# Side-chain swaps in a minibinder against a sigma-70 factor

The target was a sigma-70 family RNA polymerase sigma factor from Bacillota.

Target sequence: MYDFNHESELERMYEDYFSKIYNYIFCRLLHKEQTEEIVGEIFLKVISHLNSYESGKASFNTWIFTIARNVLIDFYRKNRTVTSIDDEAFPEQALTVDFDEQCRLIENDDWRELYKALSSLNERQRDVIALKYYESFNNREIARITGINESTVSTLCVRAIKKMRALINVS

Starting minibinder sequence: MTKIEFYKAVFLIQKAFRFALKYTKKKAEETGSEEDKQAYKNVAKEFYELAKEKVKIYEEMMK

All structures and changes in binding described here were predicted by computation, and none was checked by experiment.

## Variant 1: R18->Y

In the starting design, R18 on the binder's first helix lay against target F18 and hydrogen-bonded to target S19. Swapping it for tyrosine increased predicted affinity greatly, and this variant became the current lead. Binder Y18 kept both contacts and also met target Y14 and E15. Its ring probably suited this aromatic patch better than a flexible, charged chain did.

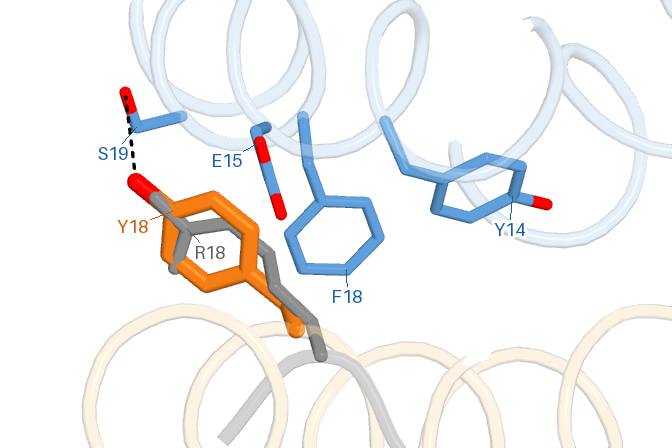
R18->Y beside target Y14, E15, F18 and S19, with the old side chain gray, the new one orange and target residues blue. Dashes in these pictures mark polar contacts in a single prediction; a bond that most other predictions lack is treated as absent in the text.

## Variant 2: F11->Y, Q14->H and Y48->T

Binder F11 sat among target F18, Y22, E36 and V39. Binder Q14 touched target F18 and hydrogen-bonded to target Y14, while Y48, on the binder's second helix, covered target E7 and L10. With all three swapped, predicted binding was sharply reduced. The new Y11 and H14 kept their predecessors' partners, but T48 reached only target L10, which binder F47 no longer touched. Thinner packing there may have contributed, though no swap was isolated.

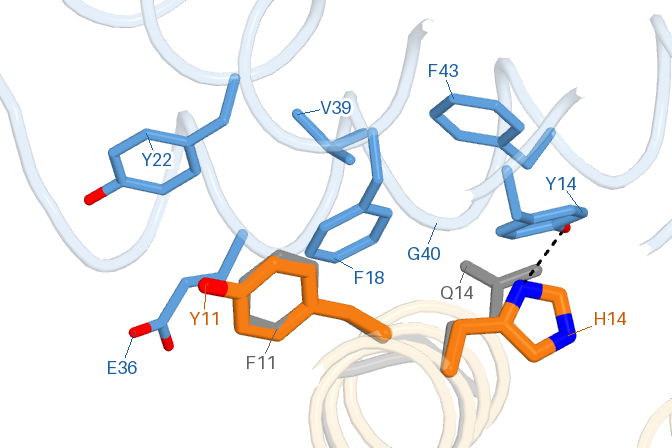
F11->Y and Q14->H among target Y14, F18, Y22, E36 and V39.

## Variant 3: L12->Q and L50->V

Neither of these binder leucines had a consistent partner on the target. The pair of swaps was predicted to be beneficial, and both were carried forward. Binder Q12 formed a hydrogen bond to target E36, whereas V50 stayed out of the interface. A polar donor beside an acid was a plausible source of the gain, but an indirect effect of V50 could not be excluded.

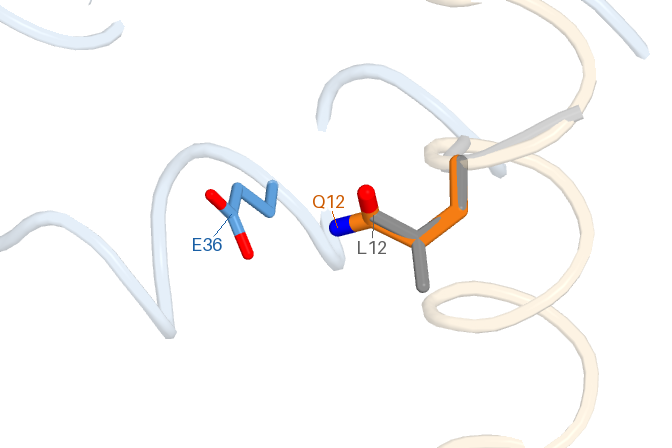
L12->Q next to target E36.

## Variant 4: I4->E and Q14->R

In the current lead, I4 rested on target E37, and Q14 engaged target Y14 and F18. Introducing charges at both positions gave a much poorer predicted binder. It could not be placed reliably on the target, so no new contacts could be read. Glutamate may have been repelled by target E37, or arginine may have fitted badly among the rings.

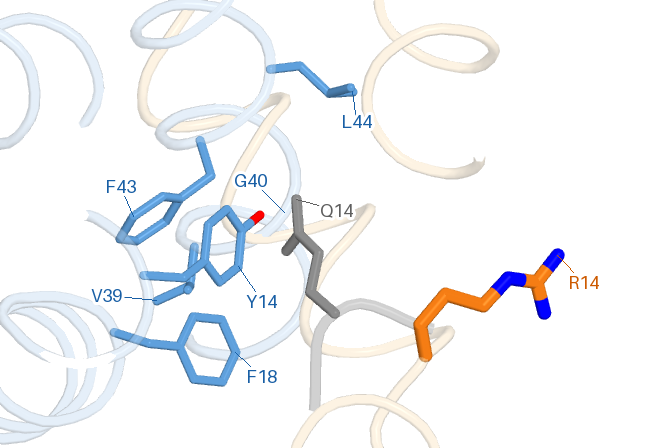
Q14->R, overlaid on the current lead's pose, near target Y14, F18 and F43.

## Variant 5: F19->V

Binder F19, which leaned on target F99 and C103 in the current lead, was shortened to valine. Predicted binding was essentially unchanged, and the swap was not kept. Valine made no lasting contact with the target, suggesting that the ring's contacts outside the main site had contributed little.

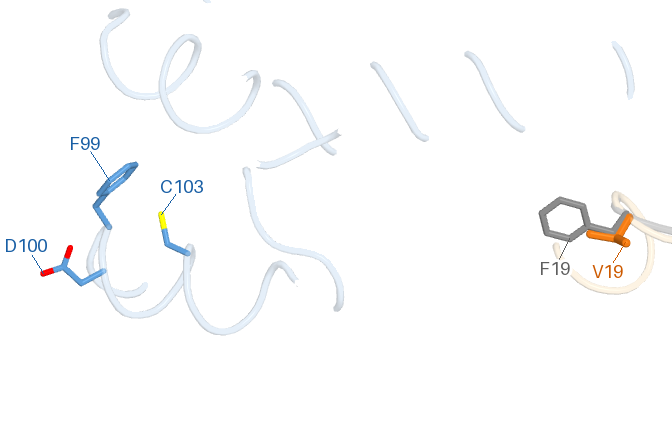
F19->V with target F99, D100 and C103.

## Variant 6: Y7->A, Q14->L and L21->I

Binder Y7 stretched across target E37, E41 and L44, binder Q14 met target Y14 and F18, and binder L21 touched target E11 and E15. Predicted affinity decreased when the three were swapped together. In the binder, A7 only grazed the target, L14 added a contact with target F43, and I21 lost target E15. Removing the broad tyrosine ring was a likely cost, although the other swaps may have shared in it.

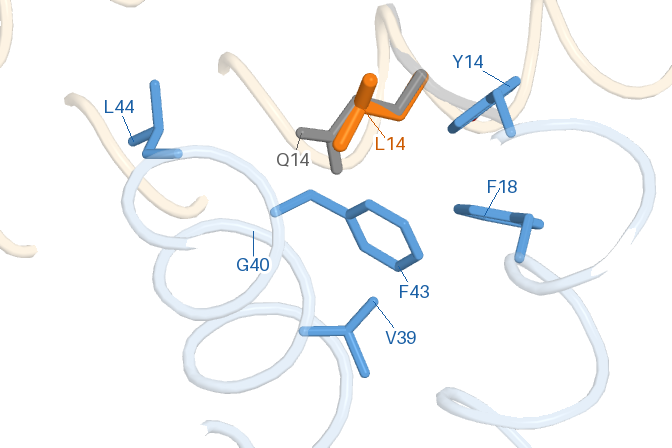
Q14->L amid target Y14, F18, F43 and L44.

## Variant 7: Y7->R, L21->Y and E59->A

These swaps replaced binder Y7, over target E37, E41 and L44; binder L21, beside target E11 and E15; and binder E59, hydrogen-bonded to target S48. The combination was predicted to be strongly deleterious. No dependable binding arrangement emerged, leaving the cause unresolved. Whatever attraction arginine might have had for the nearby acids was apparently not enough.

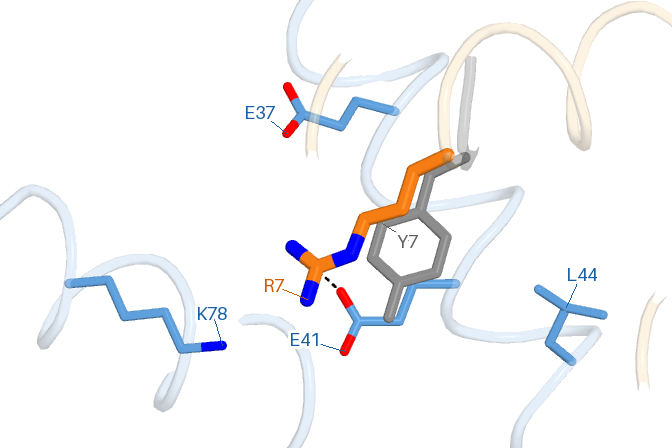
Y7->R with target E37, E41, L44 and K78.

## Variant 8: F19->P

Proline took the place of binder F19, the ring that touched target F99 and C103. The result was a poorer predicted binder. Those contacts disappeared, and binder K15 also parted from target F18 and F99. Since valine had shed the ring's contacts harmlessly, the likelier problem was the backbone: proline lacks the amide hydrogen that a helix needs and tends to bend it.

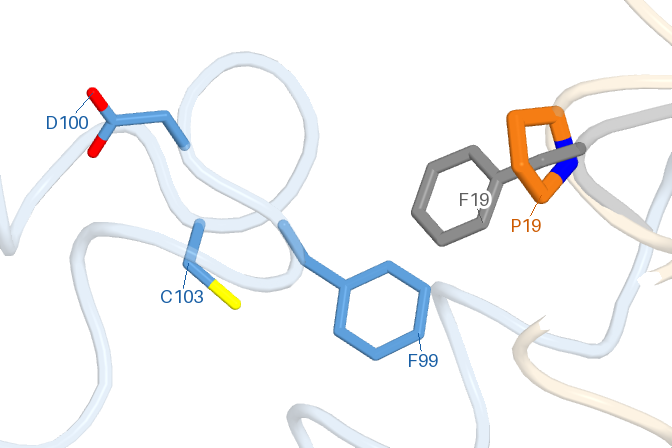
F19->P near target F99, D100 and C103.

## Variant 9: F11->D, Y18->Q and F19->Y

Three binder rings changed at once. In the current lead, F11 nestled among target F18, Y22, E36, V39 and F99, while binder Y18 lay on target E15 and F18, and binder F19 on target F99 and C103. Predicted affinity decreased steeply, and the modelled complex was too uncertain to interpret. Plausible causes included an acid placed near target E36 and the loss of aromatic cover over target F18.

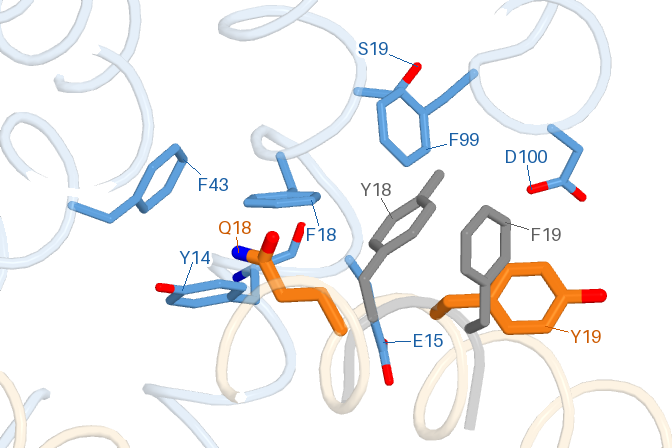
F19->Y and Y18->Q, superimposed on the current lead's pose, with target Y14, E15, F18 and F99.

## Variant 10: F47->R

Binder F47, on the second helix, pressed against target L10, E11 and Y14. Exchanging it for arginine greatly reduced predicted binding. Of those partners, R47 retained only target Y14, and it formed no salt bridge with target E11. Despite the neighboring acid, this position seemed to need a flat, nonpolar face.

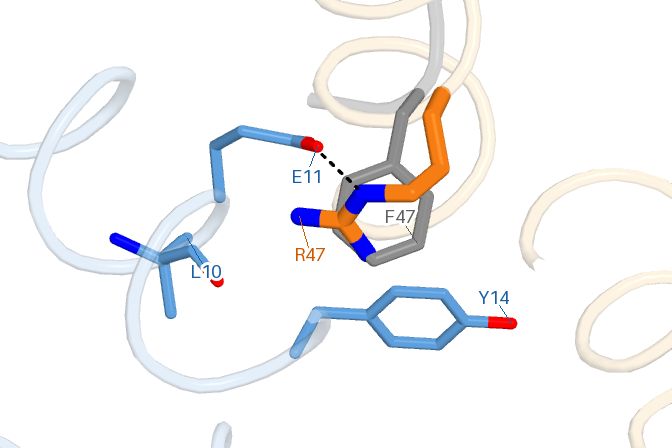
F47->R facing target L10, E11 and Y14.

## Variant 11: F6->L, L21->F and K22->L

Before these swaps, binder F6 touched target L44, binder L21 touched target E11 and E15, and binder K22 had no regular partner. The variant was a far poorer predicted binder. Its position on the target was uncertain, so contacts could not explain the loss or assign it to any one swap.

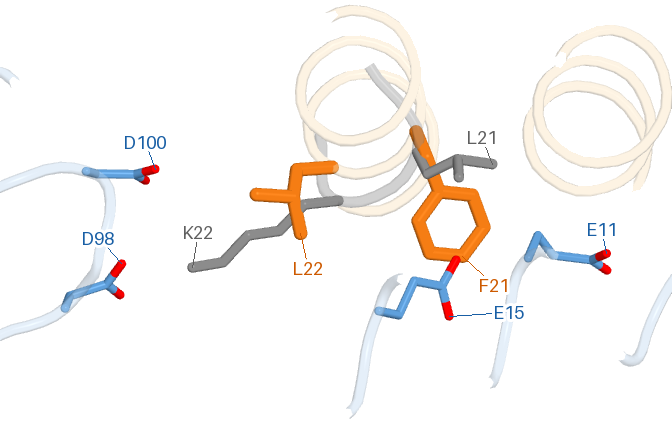
L21->F and K22->L, laid over the current lead's pose, near target E11, E15, D98 and D100.

## Variant 12: F11->Y

This swap added only a hydroxyl to binder F11, in its pocket of target F18, Y22, E36, V39 and F99. It was predicted to be neutral, and the current lead kept phenylalanine. Tyrosine filled the same pocket, trading contact with target F99 for a hydrogen bond to target E101. That tolerance suggested that the loss in variant 2 had involved Q14->H, Y48->T or both.

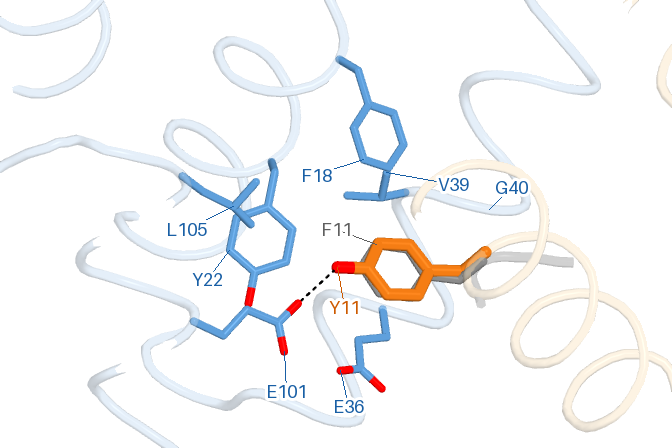
F11->Y among target F18, Y22, E36, V39 and E101.

## Variant 13: F11->W and F19->M

Binder F11 was enlarged to tryptophan within that pocket, while binder F19, next to target F99 and C103, became methionine. A large decrease in predicted affinity followed. Binder W11 held the pocket contacts except target F99, and M19 merely brushed target C103. Because position 19 had tolerated valine, an oversized ring at position 11 was the more likely cause, though the contacts did not establish this.

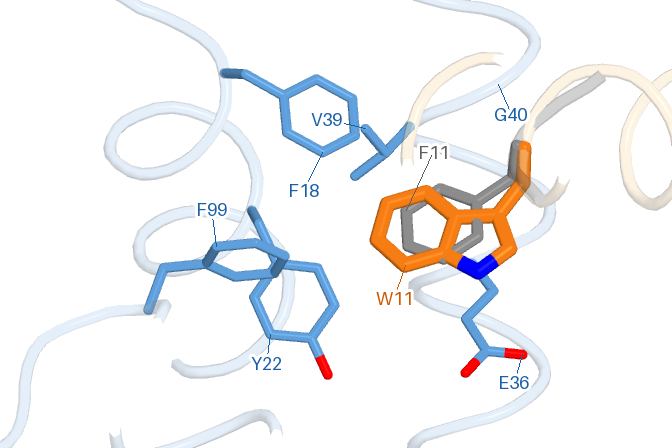
F11->W with target F18, Y22, E36, V39 and F99.

## Variant 14: F11->S

Here the only swap put a small, polar serine in place of binder F11, between target F18, Y22, E36, V39 and F99. Predicted binding was severely reduced. Serine reached only target E36, hydrogen-bonding to its backbone, and binder K15 gained a salt bridge to the same residue. These polar links apparently could not repay the loss of a buried ring.

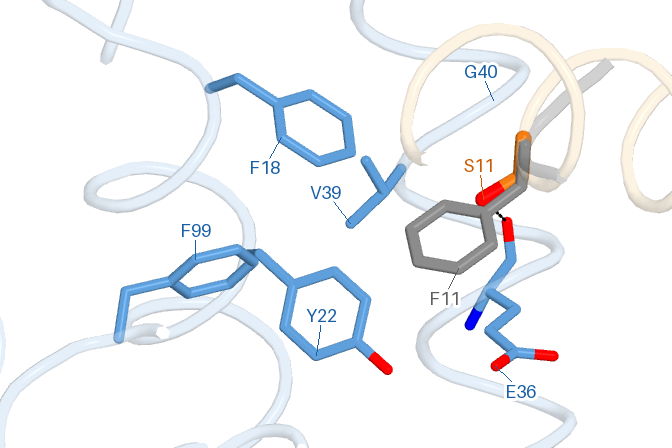
F11->S beside target F18, Y22, E36 and V39.

## Variant 15: F11->L and Y18->Q

Binder F11 and Y18 both bore on target F18, the first from within the pocket and the second alongside target E15. Replacing them with leucine and glutamine was predicted to be highly deleterious. No trustworthy bound structure resulted. The loss agreed with earlier signs that both positions favored rings, but it did not show whether leucine alone would have been tolerated.

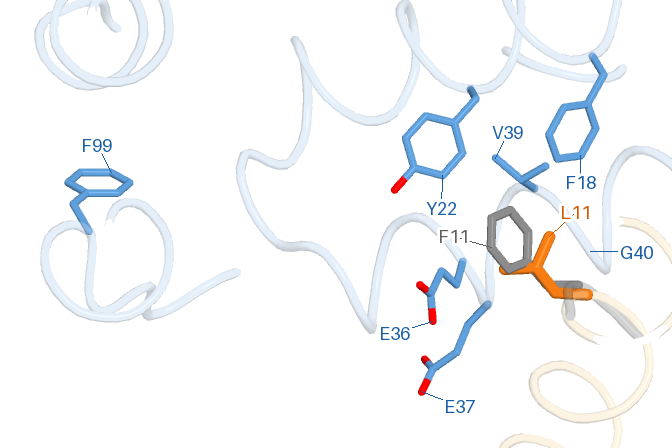
F11->L near target F18, Y22, E36 and V39.

## Variant 16: Q14->L

Binder Q14, which hydrogen-bonded to target Y14 and touched target F18, was now changed to leucine on its own. Predicted binding was about the same, so glutamine stayed. Leucine met both rings, added target F43 and hydrogen-bonded to target Y14 through the binder's backbone. The side-chain amide therefore seemed dispensable, pointing to Y7->A or L21->I as the liability in variant 6.

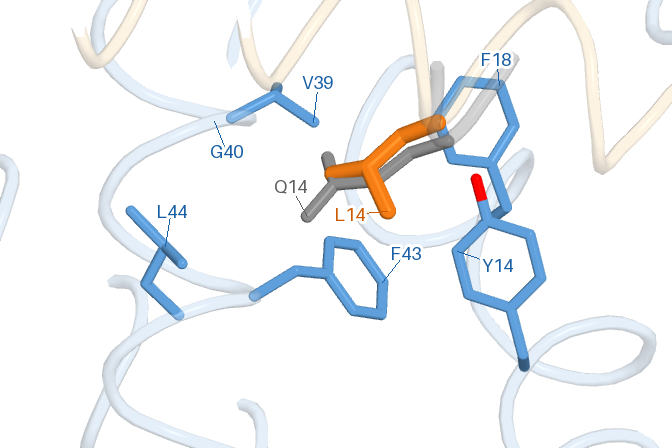
Q14->L alongside target Y14, F18 and F43.

## Variant 17: I4->S, F6->Y and A51->M

Binder I4 lay against target E37 and binder F6 against target L44, while binder A51 scarcely reached target L10 and I47. Predicted binding was improved, and all three swaps entered the current lead. Binder S4 hydrogen-bonded to target E37, Y6 kept target L44, and M51 settled onto target L10. A polar partner for the acid and fuller packing on the leucine may both have helped, but neither was tested separately.

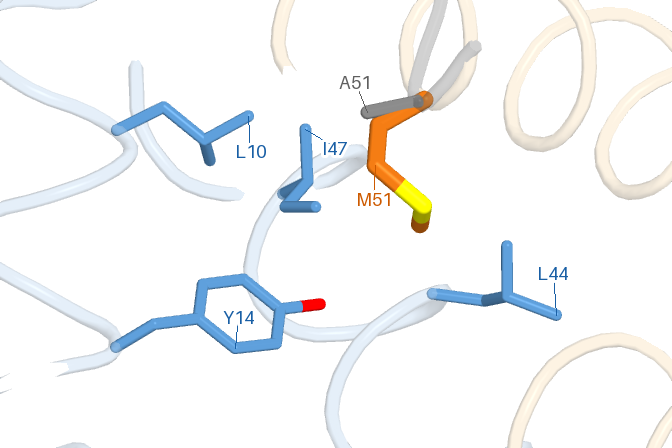
A51->M with target L10, Y14, L44 and I47.

## The design with I4->S, F6->Y, L12->Q, R18->Y, L50->V and A51->M

Variant 17 was the best overall. It was a far better predicted binder than the starting design, and its interface was modelled with confidence.

Final sequence: MTKSEYYKAVFQIQKAFYFALKYTKKKAEETGSEEDKQAYKNVAKEFYEVMKEKVKIYEEMMK

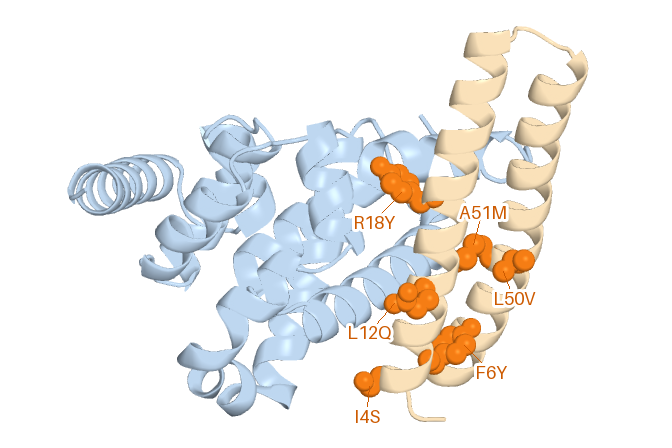
The whole final complex, with the target pale blue, the binder pale orange and side chains that differ from the start as orange spheres.

The predictions favored binder rings against the target's nonpolar patches: phenylalanine or tyrosine at position 11 for target F18, Y22 and V39, tyrosine at 18 for target Y14 and F18, and phenylalanine at 47 for target L10 and Y14. Combined swaps gave less direct support to binder Y7, Y48 and M51 for packing, and to uncharged hydrogen-bond donors at binder positions 4 and 12, facing target E37 and E36. Binder position 14 accepted glutamine or leucine, and position 19 did not need its ring.

The predictions argued against a small polar residue at binder position 11, arginine at 47 and proline within the helix at 19. With less certainty, they also disfavored tryptophan at 11, new charges at 4, 7 or 14, and trimming the tyrosines at 7 and 48.